A glutamate sits on a helix of this bacterial RelE/ParE family toxin, its negative charge flanked by hydrophobic side chains. That helix, a neighboring one and a short strand form the site for a nanobody. Every structure and binding outcome described here is computed rather than measured.

Target sequence: MHKYTVRIADSVVKKLSKLPTDVENKIVISIESLIHNPRPHGCKKLKARDGYRVRVGDYRIIYQIIDNILTVLVLDIGHRKDIYQ

Starting nanobody: QVQLVQSGGGLVQAGGSLRLSCAASVRKFRFSIMGWYRQAPGKQRELVADILFSGDAYYADSGKGRFTISRDNAKNTVYLQMNRLKPEDTAVYYCHADMAALGEPDAWGQGTQVTVSS

Predicted structure:
Amino acid sequence: MHKYTVRIADSVVKKLSKLPTDVENKIVISIESLIHNPRPHGCKKLKARDGYRVRVGDYRIIYQIIDNILTVLVLDIGHRKDIYQ
Amino acid sequence: QVQLVQSGGGLVQAGGSLRLSCAASVRKFRFSIMGWYRQAPGKQRELVADILFSGDAYYADSGKGRFTISRDNAKNTVYLQMNRLKPEDTAVYYCHADMAALGEPDAWGQGTQVTVSS
């Protein structure tokens, strides 16, 4: 039984397909873990916008949590130098 | 337009093994949660196992330790290896694709009969 539903933005799916397989796999594992726990160790609430981030190597995943419908929206991924906090 | 095509069922004696296969025609199979359900006569359809994007699997108690779900994302295929089969495992087995991560409706396979004789 899965606690949350994850919805992945089309732009994120496209970005993932362009990454090296080992990097893509690590990011997908991190997204998958949000199904069980949307606030894992190391997640941080964003200061300037609504949402959260988690780090996966040199990449960050930007997502929102909608607790009342048990949904996680994965909005962006990118290299840590390219994503503004 | 999404199709799940199942194969691999049949008749087997108790203690035997079967491997079910389900080939999916989906745009981004990697982001589907794949699963197997079963329905015995007079009973409700029940989850047997499911498997997340990267292979993290959950098993219902009825098959835990005997059944193994796996996925091959290169072939868009999910498998259920069933070992040490019991007559109680007799049911129609259904493949299921949960594509909520892509914002798409879920899909079901046509069903495969598994019959385990004593």

Numbering runs sequentially along each chain, without an antibody scheme. At the start, the nanobody's CDR2 loop meets the glutamate, target E32, while CDR1 lies against the helices and CDR3 along the strand. Each design mutates the incumbent, the best nanobody so far, and is compared with it. Mutations carry forward only when a design becomes the new incumbent.

## Design 1

What happens with F31L in CDR1 and A100H in CDR3?

Result: Predicted binding is essentially unchanged. The smaller leucine keeps the phenylalanine's contacts with target I8, V13 and V28 but no longer reaches L16. The histidine rests against target T5, which alanine only grazed. The mutations may each be neutral or may offset one another.

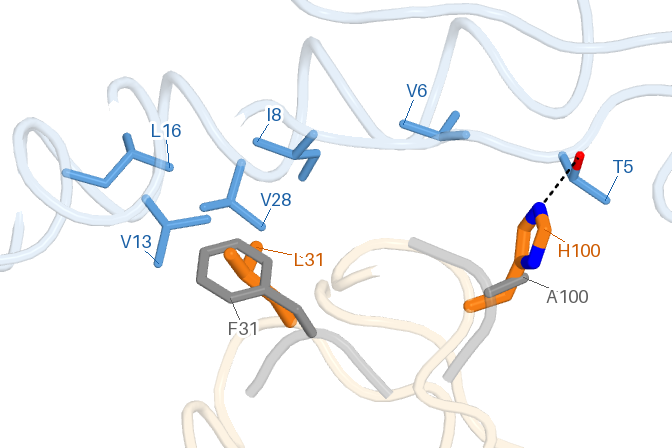
F31L and A100H near target T5, I8, V13, L16 and V28, with old side chains gray, new ones orange and target residues blue. Here and below, any dashes link polar atoms that lie close in one sampled model; the text goes by what most predictions agree on, which may be fewer bonds.

## Design 2

How does CDR2 respond to L52T and S54N?

Result: This design is far less likely to bind, by the model. Binder L52 lay against target E32 and H36, and the backbone of S54 hydrogen-bonded to E32. The mutant has no reliable placement on the target. Shorter, polar threonine might cover that surface poorly, but neither mutation can be singled out.

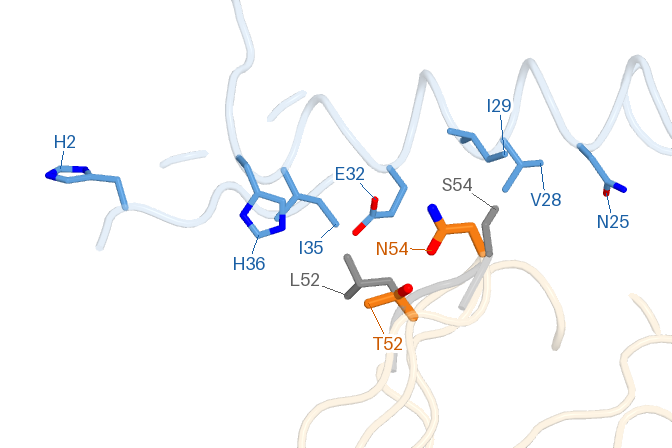
L52T and S54N near target I29, E32, I35 and H36.

## Design 3

What does L102V do in CDR3?

Result: It is predicted to weaken binding greatly. The leucine only brushed target R7 and V13, yet with valine the model cannot place the nanobody with confidence. Such light contacts do not explain so large an effect.

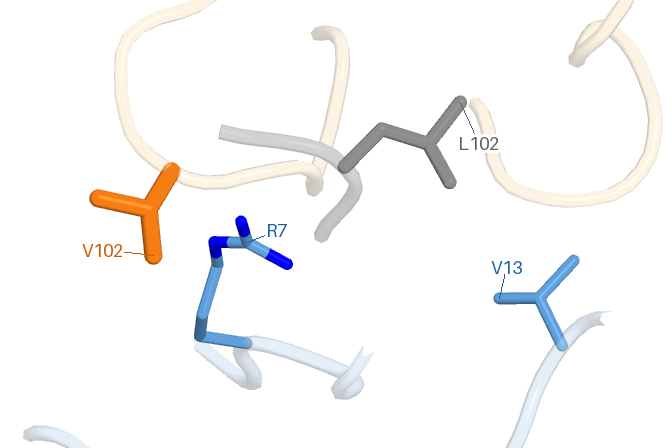
L102V near target R7 and V13, with the variant overlaid on the earlier pose.

## Design 4

What follows from A100L in CDR3?

Result: The mutation is computed to be favorable, and this design becomes the incumbent. Alanine skimmed target T5, V6 and R7, whereas leucine nestles against I8 and forms a backbone-to-backbone hydrogen bond with it. A larger hydrophobic side chain plausibly helps seat the loop along the strand. The whole nanobody also shifts: binder D50 reaches target H2, and binder F31 trades I8 and V13 for E24.

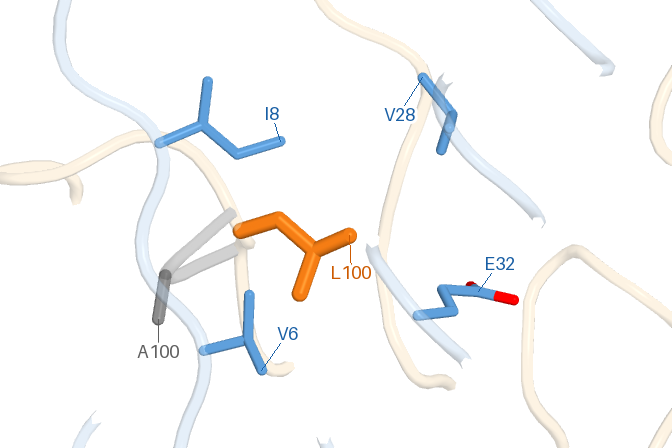
A100L near target V6, I8, V28 and E32, with the old binder overlaid on the new pose.

## Design 5

With L100 in place, what does L102V do?

Result: The design is expected to be a much weaker binder. In the shifted pose, binder L102 touches target R7 and A9 and pairs its backbone with I8. Valine keeps the pairing and the R7 contact but loses A9, while binder F29 leaves target V13. Shorter reach may matter in this setting, though these losses look modest for the outcome.

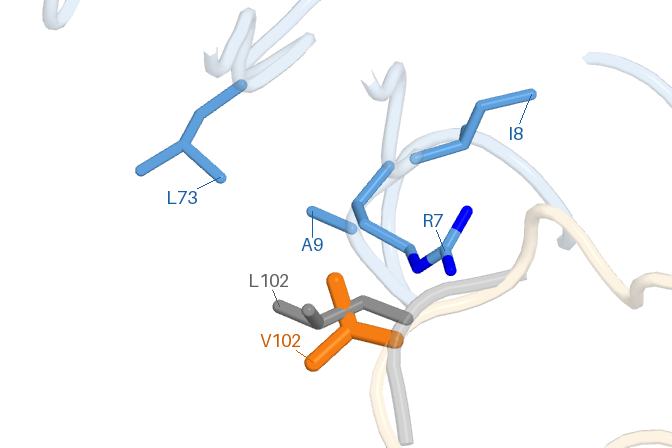
L102V near target R7, I8 and A9.

## Design 6

How do R30K and F31L fare together in CDR1?

Result: The pair is predicted to strengthen binding, giving a new incumbent. Lysine preserves the arginine's salt bridge to target E24 and hydrogen bond to N25, and adds close contact with E24 and V28. Leucine keeps V28 and exchanges the phenylalanine's contact with charged E24 for hydrophobic V13, seemingly a better chemical match. Binder F53 also gains target V28. The credit belongs to the pair.

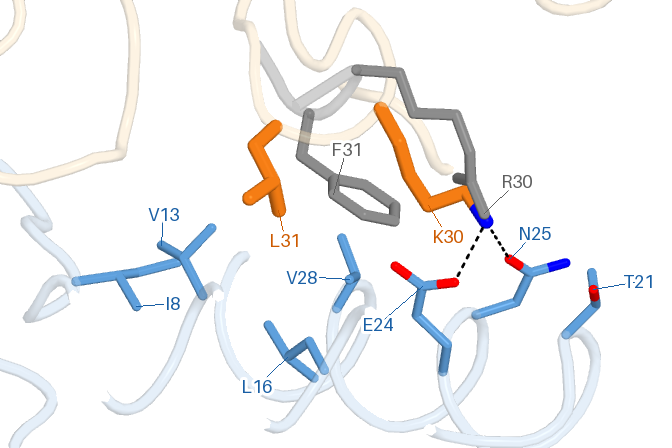
R30K and F31L near target V13, E24, N25 and V28.

## Design 7

What comes of combining S54Q in CDR2 with L102V?

Result: Binding becomes less likely, by the model. Glutamine retains the serine's contacts with target I29 and E32 and adds packing and another hydrogen bond at E32. Valine keeps the leucine's contacts and also touches target I8. Binder Y58 loses its hydrogen bond to the backbone of target M1, but otherwise the contacts offer little explanation. Extra contacts need not mean a better design.

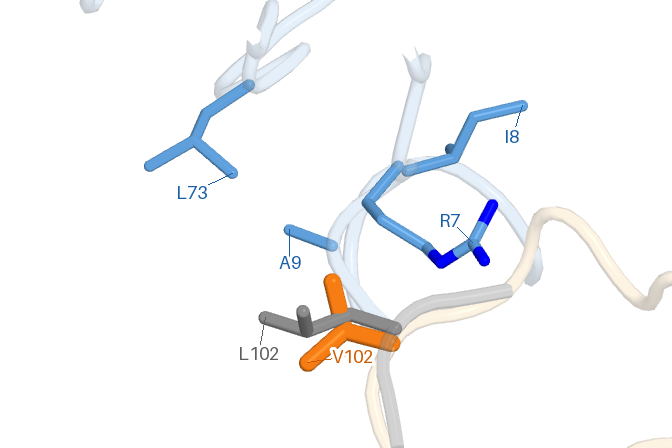
L102V, one of the two mutations, near target R7, I8 and A9.

## Design 8

What is the effect of L100E?

Result: It is computed to be unfavorable. Leucine lay against target I8 and paired with its backbone. Glutamate rests on target T5 instead, and the backbone bond to I8 passes to binder A101. Binder D98 also loses its salt bridge to target R7. A charged side chain probably suits the hydrophobic surface at I8 poorly, so the loop settles differently.

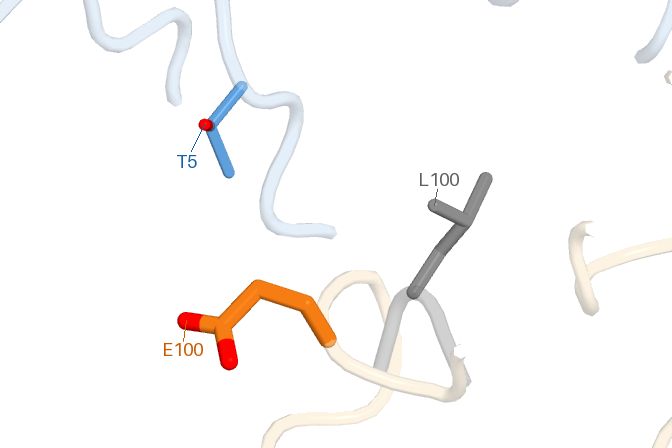
L100E near target T5, with the old binder overlaid on the new pose.

## Design 9

What does S54G do in CDR2?

Result: A large weakening of binding is predicted. Glycine keeps the backbone hydrogen bond to target E32 but has no side chain to meet I29 as serine did. Neighboring binder F53 loses target N25 and I29 too. The serine may therefore both cover the helix and steady the loop, which flexible glycine would do less well.

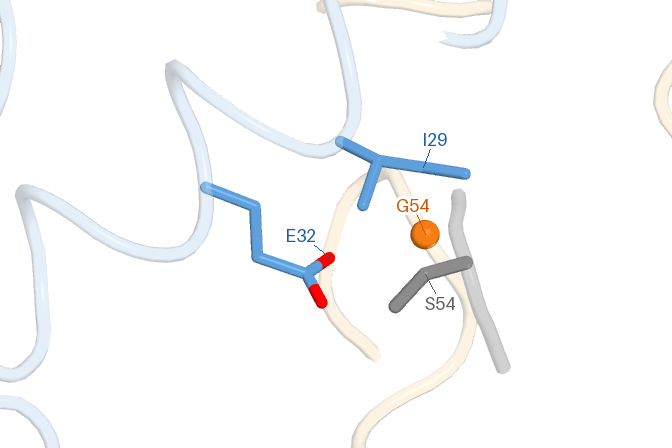
S54G near target I29 and E32.

## Design 10

How does the nanobody fare with L31I in CDR1 and F53L in CDR2?

Result: A much weaker binder is expected. Binder L31 touched target V13 and V28, but isoleucine, which branches closer to the backbone, makes no lasting contact. Leucine at 53 keeps target V28, I29 and the backbone bond to E32 but loses the ring's contact with N25. The salt bridge from binder K30 to target E24 also goes. Both mutations remain hydrophobic, which suggests that shape matters, though their shares are unknown.

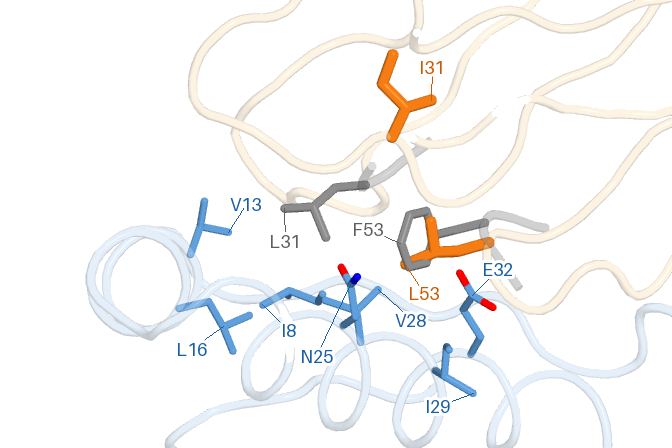
L31I and F53L near target V13, N25, V28, I29 and E32.

## Design 11

What about I33P in CDR1 with D98T in CDR3?

Result: These mutations are predicted to weaken binding. Isoleucine grazed target H2 and I35, and proline grazes only I35. Uncharged threonine cannot keep the aspartate's salt bridge to target R7, although binder D106 forms one instead. Binder D56 also loses its hydrogen bond to target H36. Either the lost charge or proline's constraint on the backbone could be responsible.

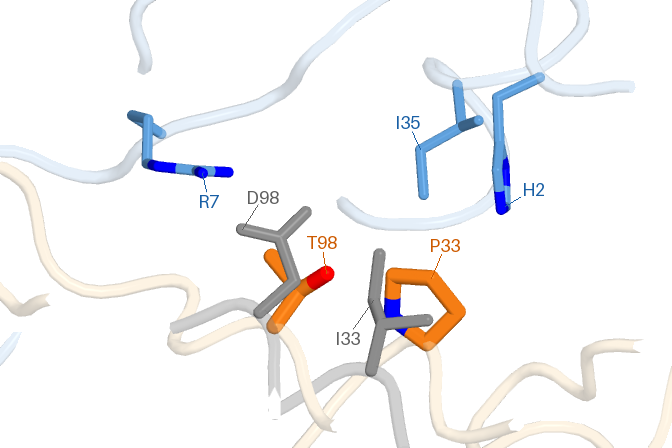
I33P and D98T near target H2, R7 and I35.

## Design 12

What happens with L52H in CDR2 and D98Y in CDR3?

Result: The combination is computed to be unfavorable. Histidine keeps the leucine's contact with target E32 but loses hydrophobic I35. Tyrosine replaces the salt bridge to target R7 with packing and a hydrogen bond, and also bonds to the backbone of V6. Binder D50 and D56 lose their hydrogen bonds to target H2 and H36. The tyrosine's new contacts apparently cannot offset the combined losses.

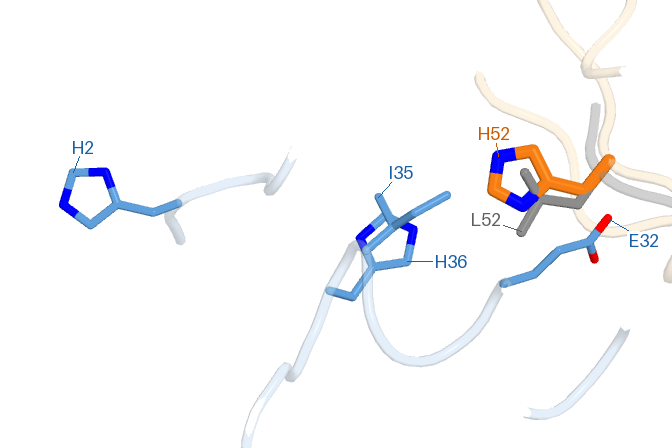
L52H, one of the two mutations, near target H2, E32, I35 and H36.

## Design 13

How do I33F in CDR1 and Y58T in CDR2 affect the complex?

Result: By the model, binding is far less likely. Phenylalanine presses against target E32 and I35, where isoleucine was only marginally involved. Threonine loses both the tyrosine's packing on target M1 and its hydrogen bond to that residue's backbone. Lost reach at 58 or unwelcome bulk at 33 might account for the drop.

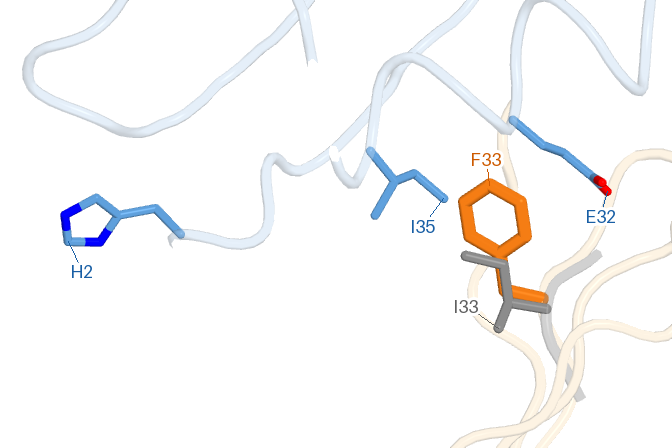
I33F, one of the two mutations, near target H2, E32 and I35.

## Design 14

What follows when A101I accompanies L102V in CDR3?

Result: This design is expected to be a stronger binder and becomes the incumbent. Isoleucine settles against target V13, which alanine hardly reached. Valine keeps R7 and the backbone bond to I8 and adds packing on I8 and A9. In CDR1, binder R27 gains a salt bridge to target D10 and K28 a hydrogen bond to S17, although binder L100 loses its packing on I8.

Every earlier design with L102V fared worse than its incumbent, so valine's value seems to depend on its neighbors. A101I may be what makes the difference, but it is never tested alone.

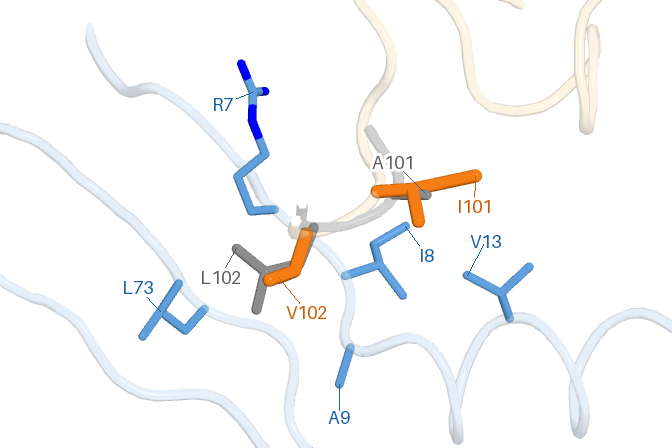
A101I and L102V near target R7, I8, A9 and V13.

## Design 15

What comes of I33G in CDR1 with F53L in CDR2?

Result: The pair is computed to be strongly unfavorable. Glycine gives up the isoleucine's light contacts with target H2 and I35. Leucine keeps target V28 and the backbone bond to E32 but loses N25 and I29. As in design 10, it covers less of the helix than phenylalanine, though a second mutation again prevents assigning blame.

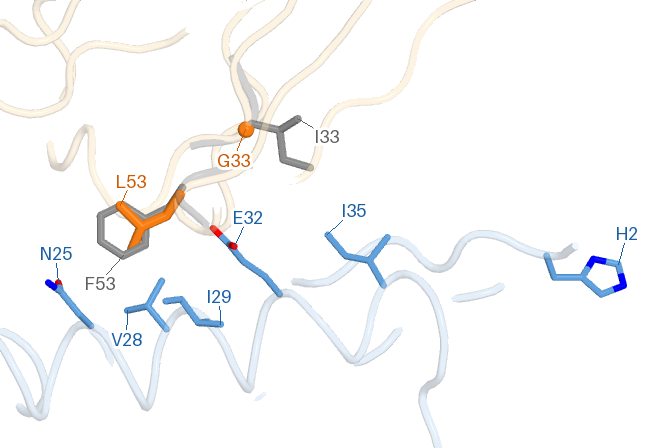
I33G and F53L near target H2, N25, V28, I29 and I35.

## Design 16

How does CDR3 respond to L100Y and I101R?

Result: Predicted binding weakens sharply. Tyrosine keeps the leucine's backbone bond to target I8 and adds packing on V6, I8 and I35. Arginine still touches V13 and forms a salt bridge with target D10, but binder R27 loses its own bridge to D10, and binder M99 its backbone bond to target R7. The arginines may compete for one partner, or the larger residues may strain the loop. The contacts do not settle it.

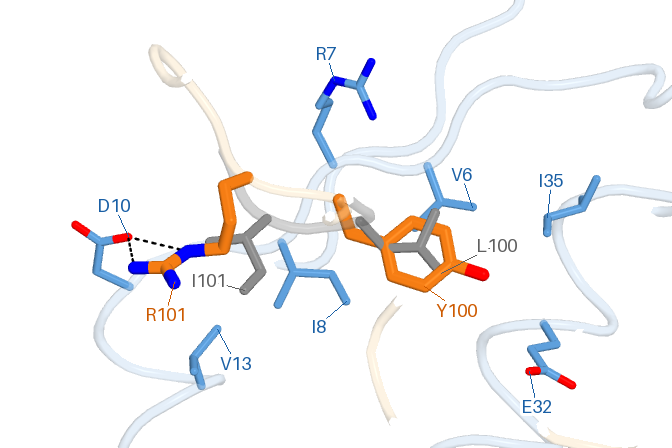
L100Y and I101R near target V6, I8, D10, V13 and I35.

## What the target wants

The best overall is design 14, carrying R30K, F31L, A100L, A101I and L102V. It is predicted to bind far more strongly than the start, with a confidently modelled interface.

Final nanobody: QVQLVQSGGGLVQAGGSLRLSCAASVRKFKLSIMGWYRQAPGKQRELVADILFSGDAYYADSGKGRFTISRDNAKNTVYLQMNRLKPEDTAVYYCHADMLIVGEPDAWGQGTQVTVSS

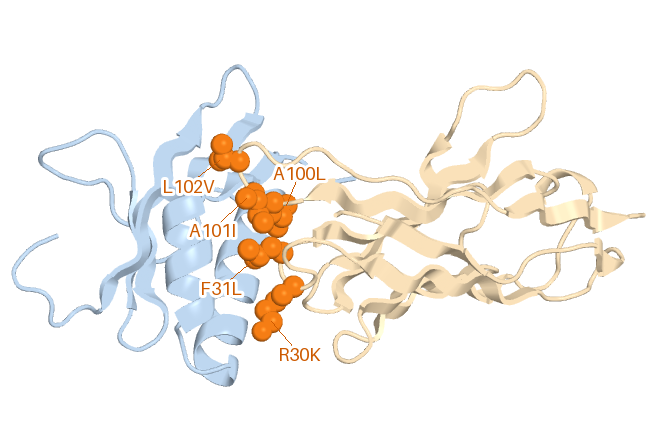
The whole final complex, with the target pale blue, the binder pale orange and side chains that differ from the start as orange spheres.

Along the target's strand, the predictions favor a CDR3 that pairs its backbone with I8 and carries aliphatic side chains: leucine at 100, and isoleucine at 101 together with valine at 102. Binder D98 supplies a negative charge opposite target R7.

On the helices, they favor positive CDR1 residues facing acidic ones, with binder R27 at target D10 and binder K28 and K30 at E24. Binder L31 covers the hydrophobic patch of target I8, V13 and V28. In CDR2, hydrophobic L52, aromatic F53 and small, polar S54 surround target E32, the latter two bonding to it through their backbones. Binder D50, D56 and Y58 meet target H2, H36 and M1 respectively, though their individual worth is untested.

The clearest things to avoid, by the model, are glycine at 54, glutamate at 100 and L102V on its own. Evidence from paired mutations is less certain, but it discourages polar residues at 52, shrinking F53 or Y58, isoleucine at 31, replacing I33 or D98, and combining tyrosine at 100 with arginine at 101.